# Reading a nanobody interface on a Providencia prophage protein

The target is a prophage protein from Providencia, or possibly one domain of it. Its binding site is helical, with an acidic patch, a middle stretch of polar and hydrophobic side chains, and a flank bearing a lysine, a phenylalanine and a glutamate.

Target sequence: MKKHEKTTQLRLLDEAKEINEEIQSLMFPILTAVENEAESDTYFMLRAVSRLLKNQFIEFERIEGVMK

The starting binder, a nanobody of 118 residues: EVQLVESGGGVVQPGRSLRLSCAASGFTLSDHIMHWVRQAPGKGLEWIGNIIKRGITNYNPSLKSLVTISRDDSTNTLYLQMNSLRAEDTAIYYCARFDHRSRTLLYWGKGTLVTVSS

Backbone model:
């Protein structure tokens, strides 16, 4: 029972990590479009969002490691 | 070694359809998020769309009705189907692999040129 719950939780975590990677992959085209057409402040705010997405992925990996 | 080789470009008449191929080697396509990007002469990069690991596709809204991205895992090949081609679709078309560490499309092919002209 406890082992089965952990396996299910790891599957759900993998799904969350997949969504995070999908969002990260879209940051390239967003930053490219903004760099050419938007104010520099907007560009730097979007770079901060990109950094937060990477940090969130690292947090997911830490949670995964604790669950073993 | 990671390699991406685009093919299928050439001269086509307006209104026609064209399918581009991207042969991948050194990695399994379905383990990665793959993108199509194009660059018209004298212009910046324009994102066409992507296909994620589980096969869901996302598209540039301005191109959504004209393009379809697909993947054949048995041949490790990515495809871009383009319909109702216009002169403004003249560009070099690239496939690229996303790398989450660098947060960029790190691996690119050499591109294949599509010229839409009568």
């Amino acid at each position: 029972m406890k082992k089965h719950e952990k396996t299910t939780q790891l599957r759900l975590l993998d799904e969350a990590k997949e969504i995070n990677e999908e969002i990260q992959s879209l940051m390239f085209p967003i930053l490219t479009a903004v760099e050419n057409e938007a104010e520099s402040d907007t560009y730097f705010m979007l770079r901060a969002v990109s950094r937060l997405l990477k940090n969130q992925f690292i947090e997911f990996e830490r949670i995964e490691g604790v669950m073993k | 070694e990671v390699q991406l080789v685009e093919s299928g470009g050439g001269v086509v008449q307006p209104g026609r359809s064209l399918r581009l191929s991207c042969a991948a080697s050194g990695f399994t396509l379905s383990d990665h998020i793959m993108h199509w990007v194009r660059q018209a002469p004298g212009k910046g990069l324009e994102w066409i769309g992507n296909i994620i690991k589980r096969g869901i596709t996302n598209y540039n809204p301005s191109l959504k009705s004209l393009v379809t991205i697909s993947r054949d895992d048995s041949t490790n090949t990515l495809y871009l189907q383009m319909n109702s081609l216009r002169a403004e679709d003249t560009a070099i078309y690239y496939c690229a692999r996303f790398d989450h560490r660098s947060r960029t499309l790190l691996y690119w092919g050499k591109g294949t040129l599509v010229t839409v002209s009568s």

Numbering runs sequentially along each chain and follows no antibody scheme. All structures and changes in binding described here are predictions, not measurements. Each round makes one or more swaps in the working design, the best so far, and only an improvement replaces it.

## Round 1: F98I

Binder F98, in the CDR3 loop, rests against target Q24 and S25. Would F98I be a step backward for this binder?

Yes, predicted binding worsens. The variant has no reliable pose, so its contacts are unknown. A smaller, branched side chain may cover this part of the helix less well than a flat ring.

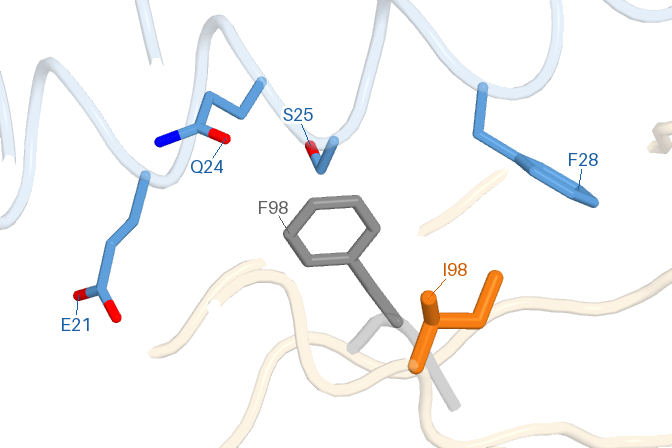
F98I near target E21, Q24, S25 and F28, with the old side chain gray, the new one orange and target residues blue. Dashes in these pictures mark polar contacts in a single prediction; the text counts only contacts that most of the models share.

## Round 2: F98L

Does replacing the same ring over target Q24 and S25 with leucine weaken or strengthen the binder's grip?

It weakens the predicted grip, and the pose is again uncertain. Two aliphatic replacements now fall short, suggesting that hydrophobicity alone does not reproduce what phenylalanine offers.

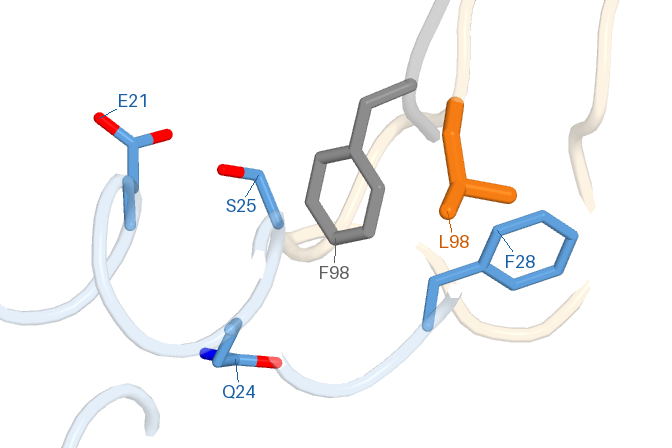
F98L beside target E21, Q24, S25 and F28.

## Round 3: I33K/I52K/F98Y

Binder I33 in CDR1 touches target E21, E22 and S25, I52 in CDR2 touches target E22, and F98 covers target Q24 and S25. How does I33K/I52K/F98Y change affinity?

It probably lowers it, by the prediction. Lysines might seem suited to glutamates, but no dependable pose emerges to show such pairing, and no single swap can be blamed.

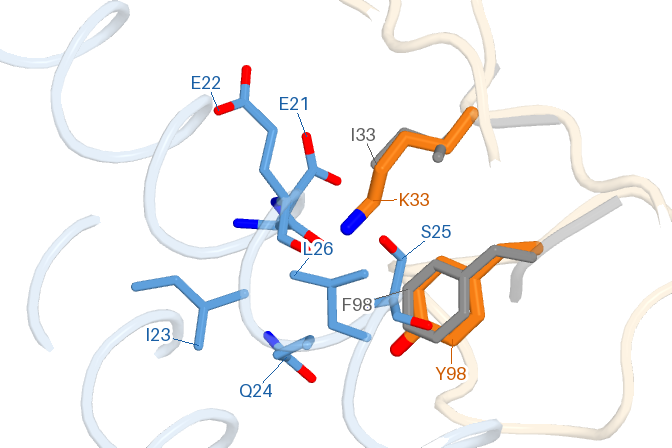
I33K and F98Y laid onto the earlier design's pose, with target E21, E22, I23, Q24, S25 and L26.

## Round 4: K53N/R101Y/L105F

Binder K53 lies against target E18 and forms a salt bridge with E21. Binder R101 has a backbone hydrogen bond to target K54, and L105 meets target F28. What does K53N/R101Y/L105F do to binding?

It weakens modelled binding. The new contacts are unresolved, though removing a positive charge beside the acidic patch is one plausible cost.

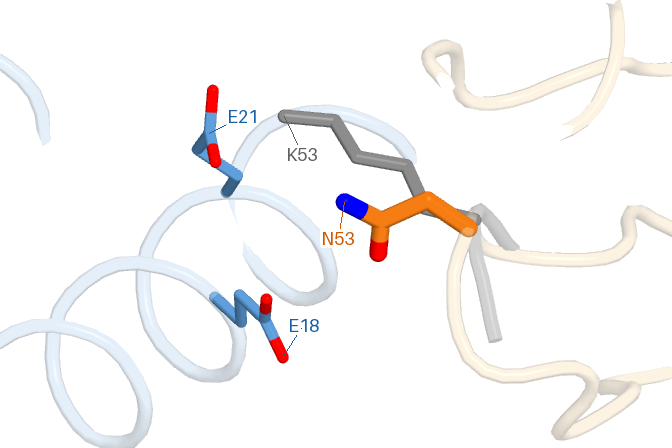
K53N with target E18 and E21.

## Round 5: I33K/N50F/R54H

Binder I33 sits on target E21, E22 and S25, N50 grazes target S25 and L26, and R54 forms a salt bridge with target E22. Is binding impaired by I33K/N50F/R54H?

Yes, it is predicted to suffer. Crowding or a partly buried charge could contribute, but without a trustworthy pose both remain guesses.

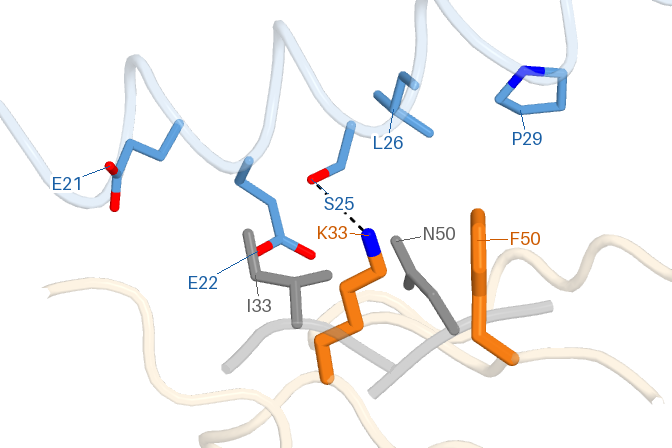
I33K and N50F among target E21, E22, S25, L26 and P29.

## Round 6: F98Q/R103F/L105M

Binder F98 contacts target Q24 and S25, and L105 contacts target F28. Binder R103 lies along target S50, R51 and K54, close to that lysine's positive charge. Is F98Q/R103F/L105M likely to strengthen binding?

No, the prediction is about neutral, with the pose unsettled. Relief of charge repulsion might offset losing the ring at 98. The starting design stays.

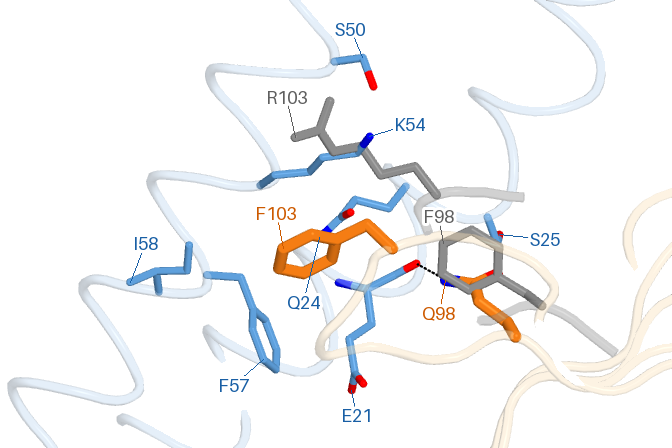
R103F and F98Q with target E21, Q24, S25, S50, K54, F57 and I58.

## Round 7: H35I/R101D/T104W

Binder H35 touches target S25, R101 makes its backbone hydrogen bond to target K54, and T104 has no lasting contact. Would H35I/R101D/T104W be a step backward?

No, the prediction is more like standing still. Neither I35 nor D101 holds a contact, and W104 only brushes target F28. Binder R103 and L105 also stop packing against target K54 and F28, respectively. The contacts do not explain why these losses cost so little.

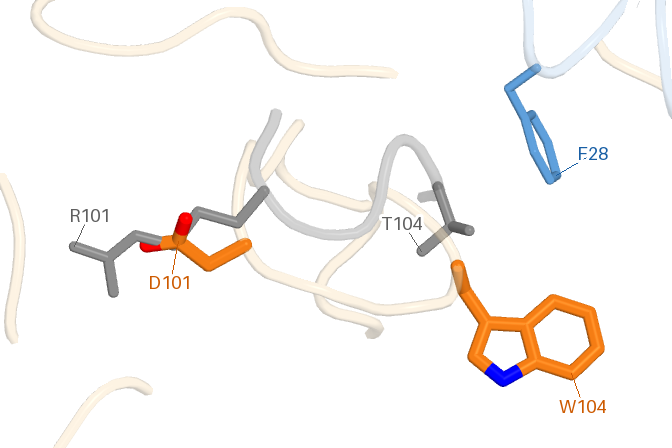
T104W and R101D, with target F28.

## Round 8: R54I

Binder R54 pairs its charge with target E22. Does R54I weaken or strengthen the grip?

It weakens the computed grip and leaves no convincing pose. A purely hydrophobic side chain probably makes a poor neighbor for this acidic patch.

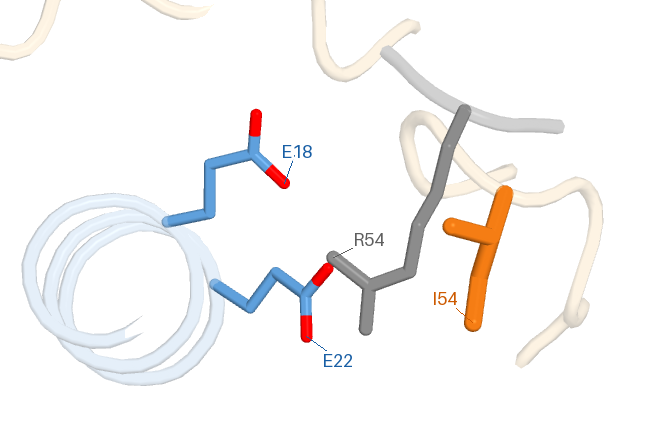
R54I near target E18 and E22.

## Round 9: H35Y/R54K/R101Y

Binder H35 meets target S25, R54 bridges to target E22, and R101 has a backbone hydrogen bond to target K54. How does H35Y/R54K/R101Y change affinity?

Expected affinity falls. The variant cannot be placed with confidence, so the cause is unclear, although tyrosine may be too large for position 35.

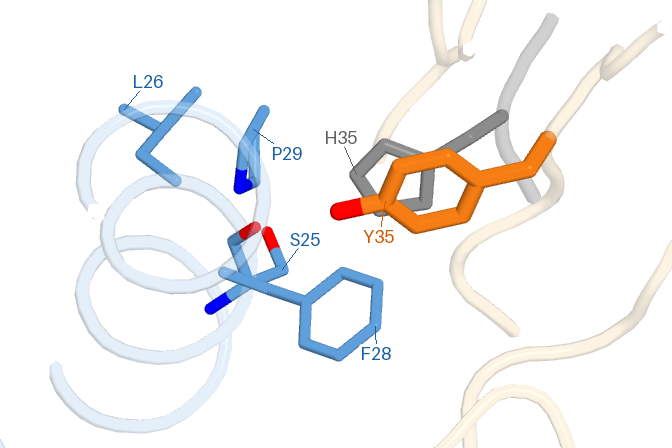
H35Y beside target S25, L26, F28 and P29.

## Round 10: H100P

Binder H100, in CDR3, leans on target F57. What does H100P do to binding?

It strengthens predicted binding and joins the working design. Proline keeps the contact with target F57 and adds E21, while binder R101 gains a salt bridge to target E61. Proline restricts the backbone, so it may hold the loop in a shape that suits both residues.

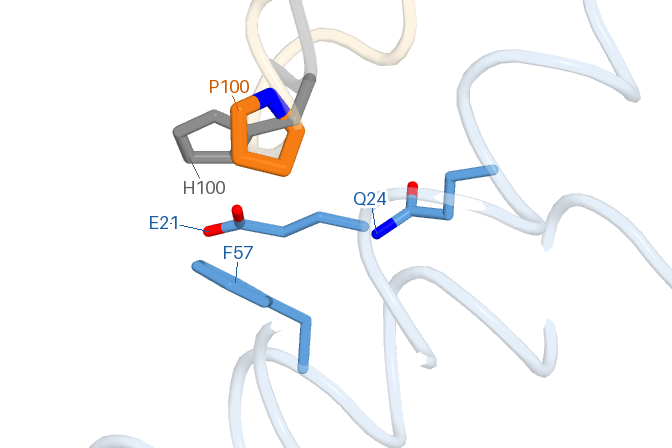
H100P with target E21, Q24 and F57.

## Round 11: N50D/P100K/L105Y

Binder N50 now hydrogen-bonds to target S25, P100 touches target E21 and F57, and L105 touches target F28. Is binding impaired by N50D/P100K/L105Y?

No, modelled binding is preserved, though the swaps are not kept. K100 bridges to target E21 and still meets F57, while Y105 hydrogen-bonds to target S50 and touches K54. However, D50 only skims target S25 and L26, and binder R101 loses its bridge to target E61. These and other shifts appear to cancel.

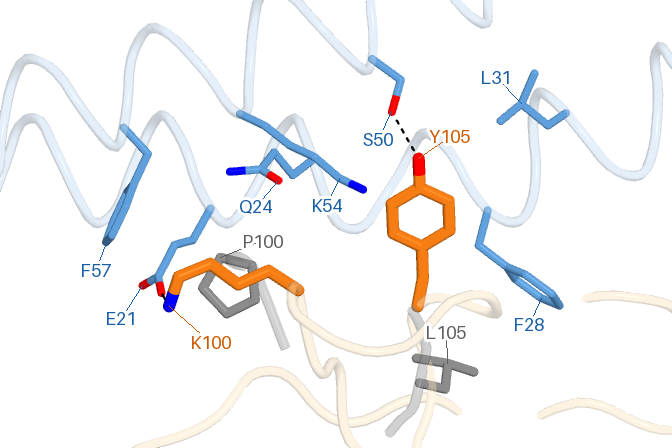
P100K and L105Y with target E21, Q24, F28, L31, S50, K54 and F57.

## Round 12: R103S

Binder R103 hydrogen-bonds to target S50 and lies against the similarly charged target K54. Is R103S likely to strengthen binding?

Yes, the predicted gain is large, and the swap is carried forward. Serine still touches target K54 and hydrogen-bonds to Q24, while binder P100 gains a backbone hydrogen bond to that same glutamine. Removing a bulky positive side chain probably relieves repulsion and lets the loop settle.

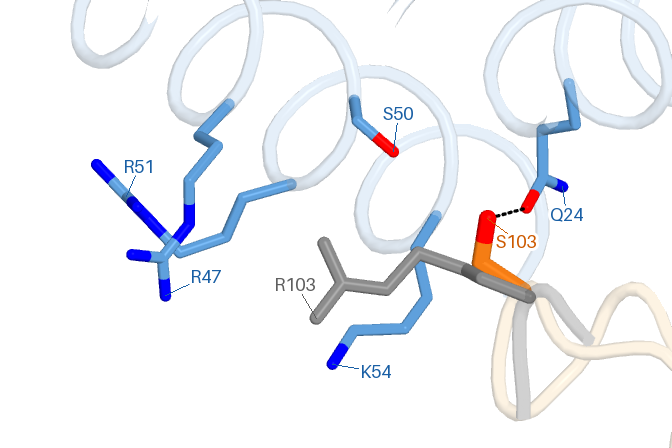
R103S among target Q24, R47, S50, R51 and K54.

## Round 13: I52F/R54D/S103F

Binder I52 touches target E22, and R54 forms a salt bridge with it. Binder S103 bonds to target Q24 and rests on K54. Would I52F/R54D/S103F be a step backward?

No, computed binding stays level, and the working design stands. F52 reaches target E22 and L26, the latter no longer touched by binder W47. F103 spreads over target Q24, M27, F28, L31, S50 and K54. The added packing may compensate for placing negative D54 near target E22.

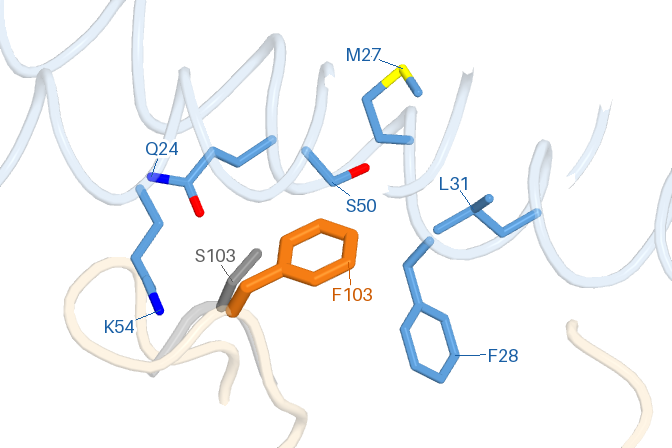
S103F with target Q24, M27, F28, L31, S50 and K54.

## Round 14: I33N/N50S/R101N

Binder I33 covers target E21, E22 and S25, and N50 hydrogen-bonds to that serine. Binder R101 lies on target F57 and bridges to E61. Does I33N/N50S/R101N weaken or strengthen the grip?

It weakens it in the prediction. N33 hydrogen-bonds to target S25 and the E21 backbone, while the new serine at 50 finds no steady partner. N101 keeps target F57 but offers E61 only a hydrogen bond. The new bonds apparently do not repay the lost packing and charge pairing.

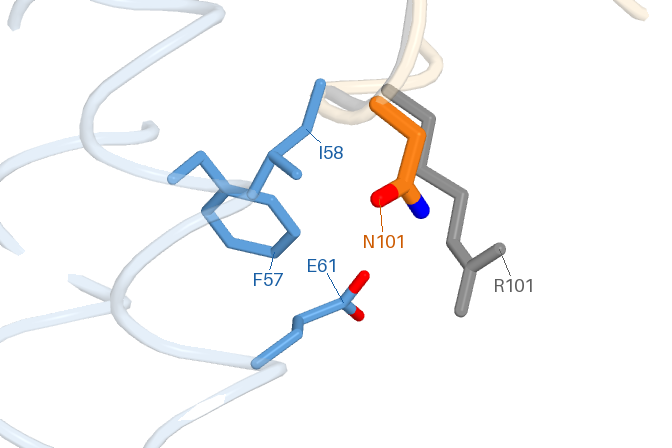
R101N near target F57, I58 and E61.

## Round 15: I52F/R54K/S102A

Binder I52 and R54 both engage target E22, by packing and by a salt bridge, while S102 just brushes target K54. How does I52F/R54K/S102A change affinity?

It raises predicted affinity, and all three swaps enter the working design. F52 spans target E22 and L26, as binder W47 gives up its contact with that leucine. Binder K54 rests on target E18 without the old bridge, and A102 remains marginal. The ring's broader packing is a plausible contributor, but no variant isolates it.

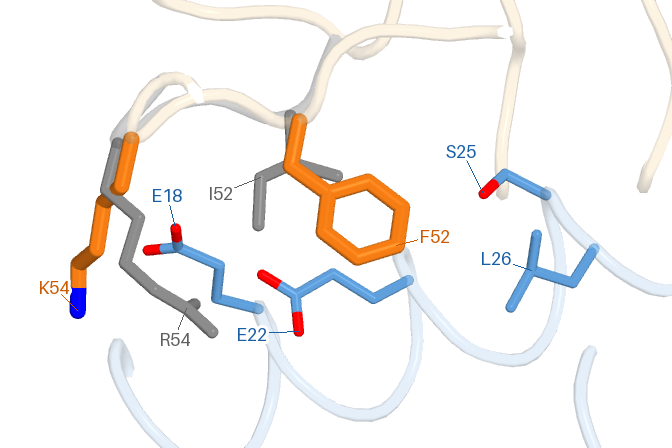
I52F and R54K with target E18, E22, S25 and L26.

## Round 16: K54R/D99E/S103A

Binder K54 touches target E18, and D99 has no stable contact. Binder S103 now hydrogen-bonds to target Q24 and S50 and touches target K54. What does K54R/D99E/S103A do to binding?

Nothing notable; predicted binding holds steady, and the swaps are set aside. R54 bridges to target E18 and E22, E99 stays unengaged, and A103 keeps only the packing on target K54. New salt bridges may balance lost hydrogen bonds, or neither may matter much.

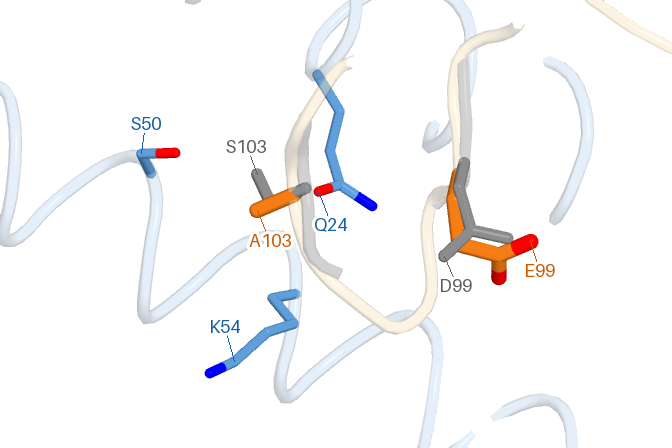
S103A and D99E with target Q24, S50 and K54.

## Round 17: F52K/K54H/A102Q

Binder F52 covers target E22 and L26, binder K54 meets target E18, and A102 grazes target K54. Is binding impaired by F52K/K54H/A102Q?

Yes, modelled binding is impaired. K52 gains a salt bridge to target E22 but loses L26, H54 hydrogen-bonds to target E18, and Q102 hardly engages. Hydrophobic coverage at 52 may be worth more than a charge pair, though the other swaps could share the cost.

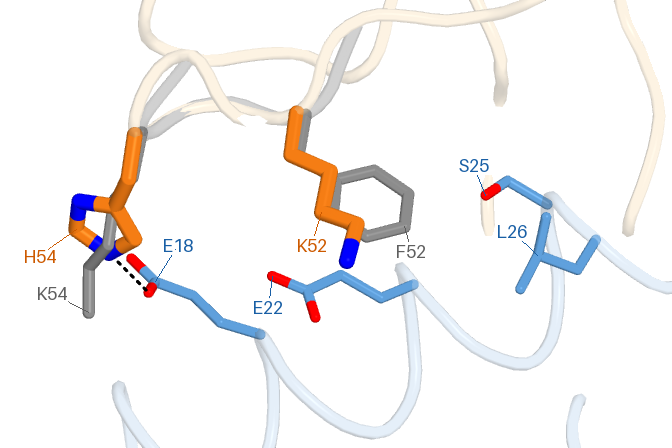
F52K and K54H beside target E18, E22, S25 and L26.

## Round 18: K54T/F98P/S103N

Binder K54 rests on target E18, and F98 on target Q24 and S25. Binder S103 bonds to target Q24 and S50 and touches target K54. Is K54T/F98P/S103N likely to strengthen binding?

No, it is expected to weaken it. T54 and P98 make only glancing contacts, and binder N50 loses its bond to target S25. N103 bonds to the side chain and backbone of target S50 but loses Q24. Removing the aromatic ring at 98 is a likely cost, consistent with the single swaps there.

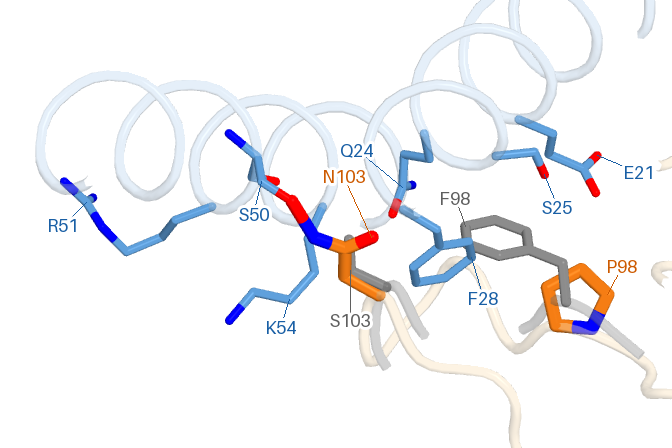
S103N and F98P with target E21, Q24, S25, F28, S50, R51 and K54.

## The resulting design

The best design overall carries I52F/R54K/H100P/S102A/R103S. It is predicted to bind far better than the start, and its interface is modelled with confidence.

Its sequence: EVQLVESGGGVVQPGRSLRLSCAASGFTLSDHIMHWVRQAPGKGLEWIGNIFKKGITNYNPSLKSLVTISRDDSTNTLYLQMNSLRAEDTAIYYCARFDPRASTLLYWGKGTLVTVSS

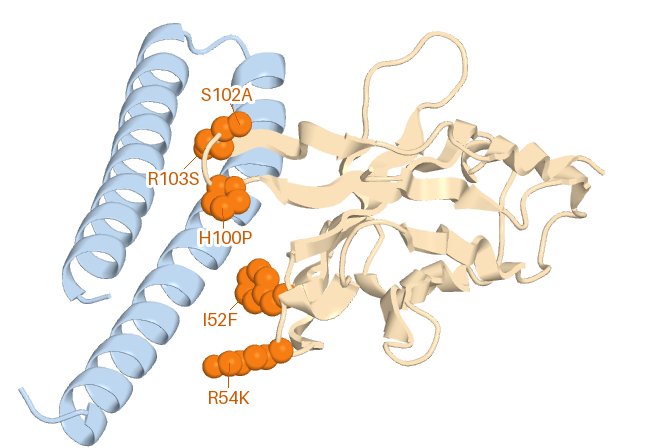
The whole complex, with the target pale blue, the binder pale orange and side chains that differ from the start as orange spheres.

## What does this target want from a binder?

In CDR3, the predictions most clearly favor proline at 100, against target E21 and F57, and serine in place of arginine at 103, beside target K54. Alanine and phenylalanine at 103 both appear in neutral combinations, so avoiding positive charge there may matter more than size. Phenylalanine is preferred to isoleucine or leucine at 98. Binder R101 pairs with target E61, and L105 covers target F28.

Along the acidic patch and middle stretch, the favored design uses hydrophobic I33 and F52 for packing, K53 for a salt bridge to target E21, and N50 for a hydrogen bond to target S25. Binder H35, W47 and N58 complete the contact with target S25, L26, F28 and P29. None of these positions is tested alone, so their roles are less certain. Binder position 54 accepts lysine or arginine, whereas isoleucine is disfavored.

The predictions give no support to trading packing residues for lysines simply because glutamates are nearby: every combination with lysine at binder position 33 or 52 fares worse.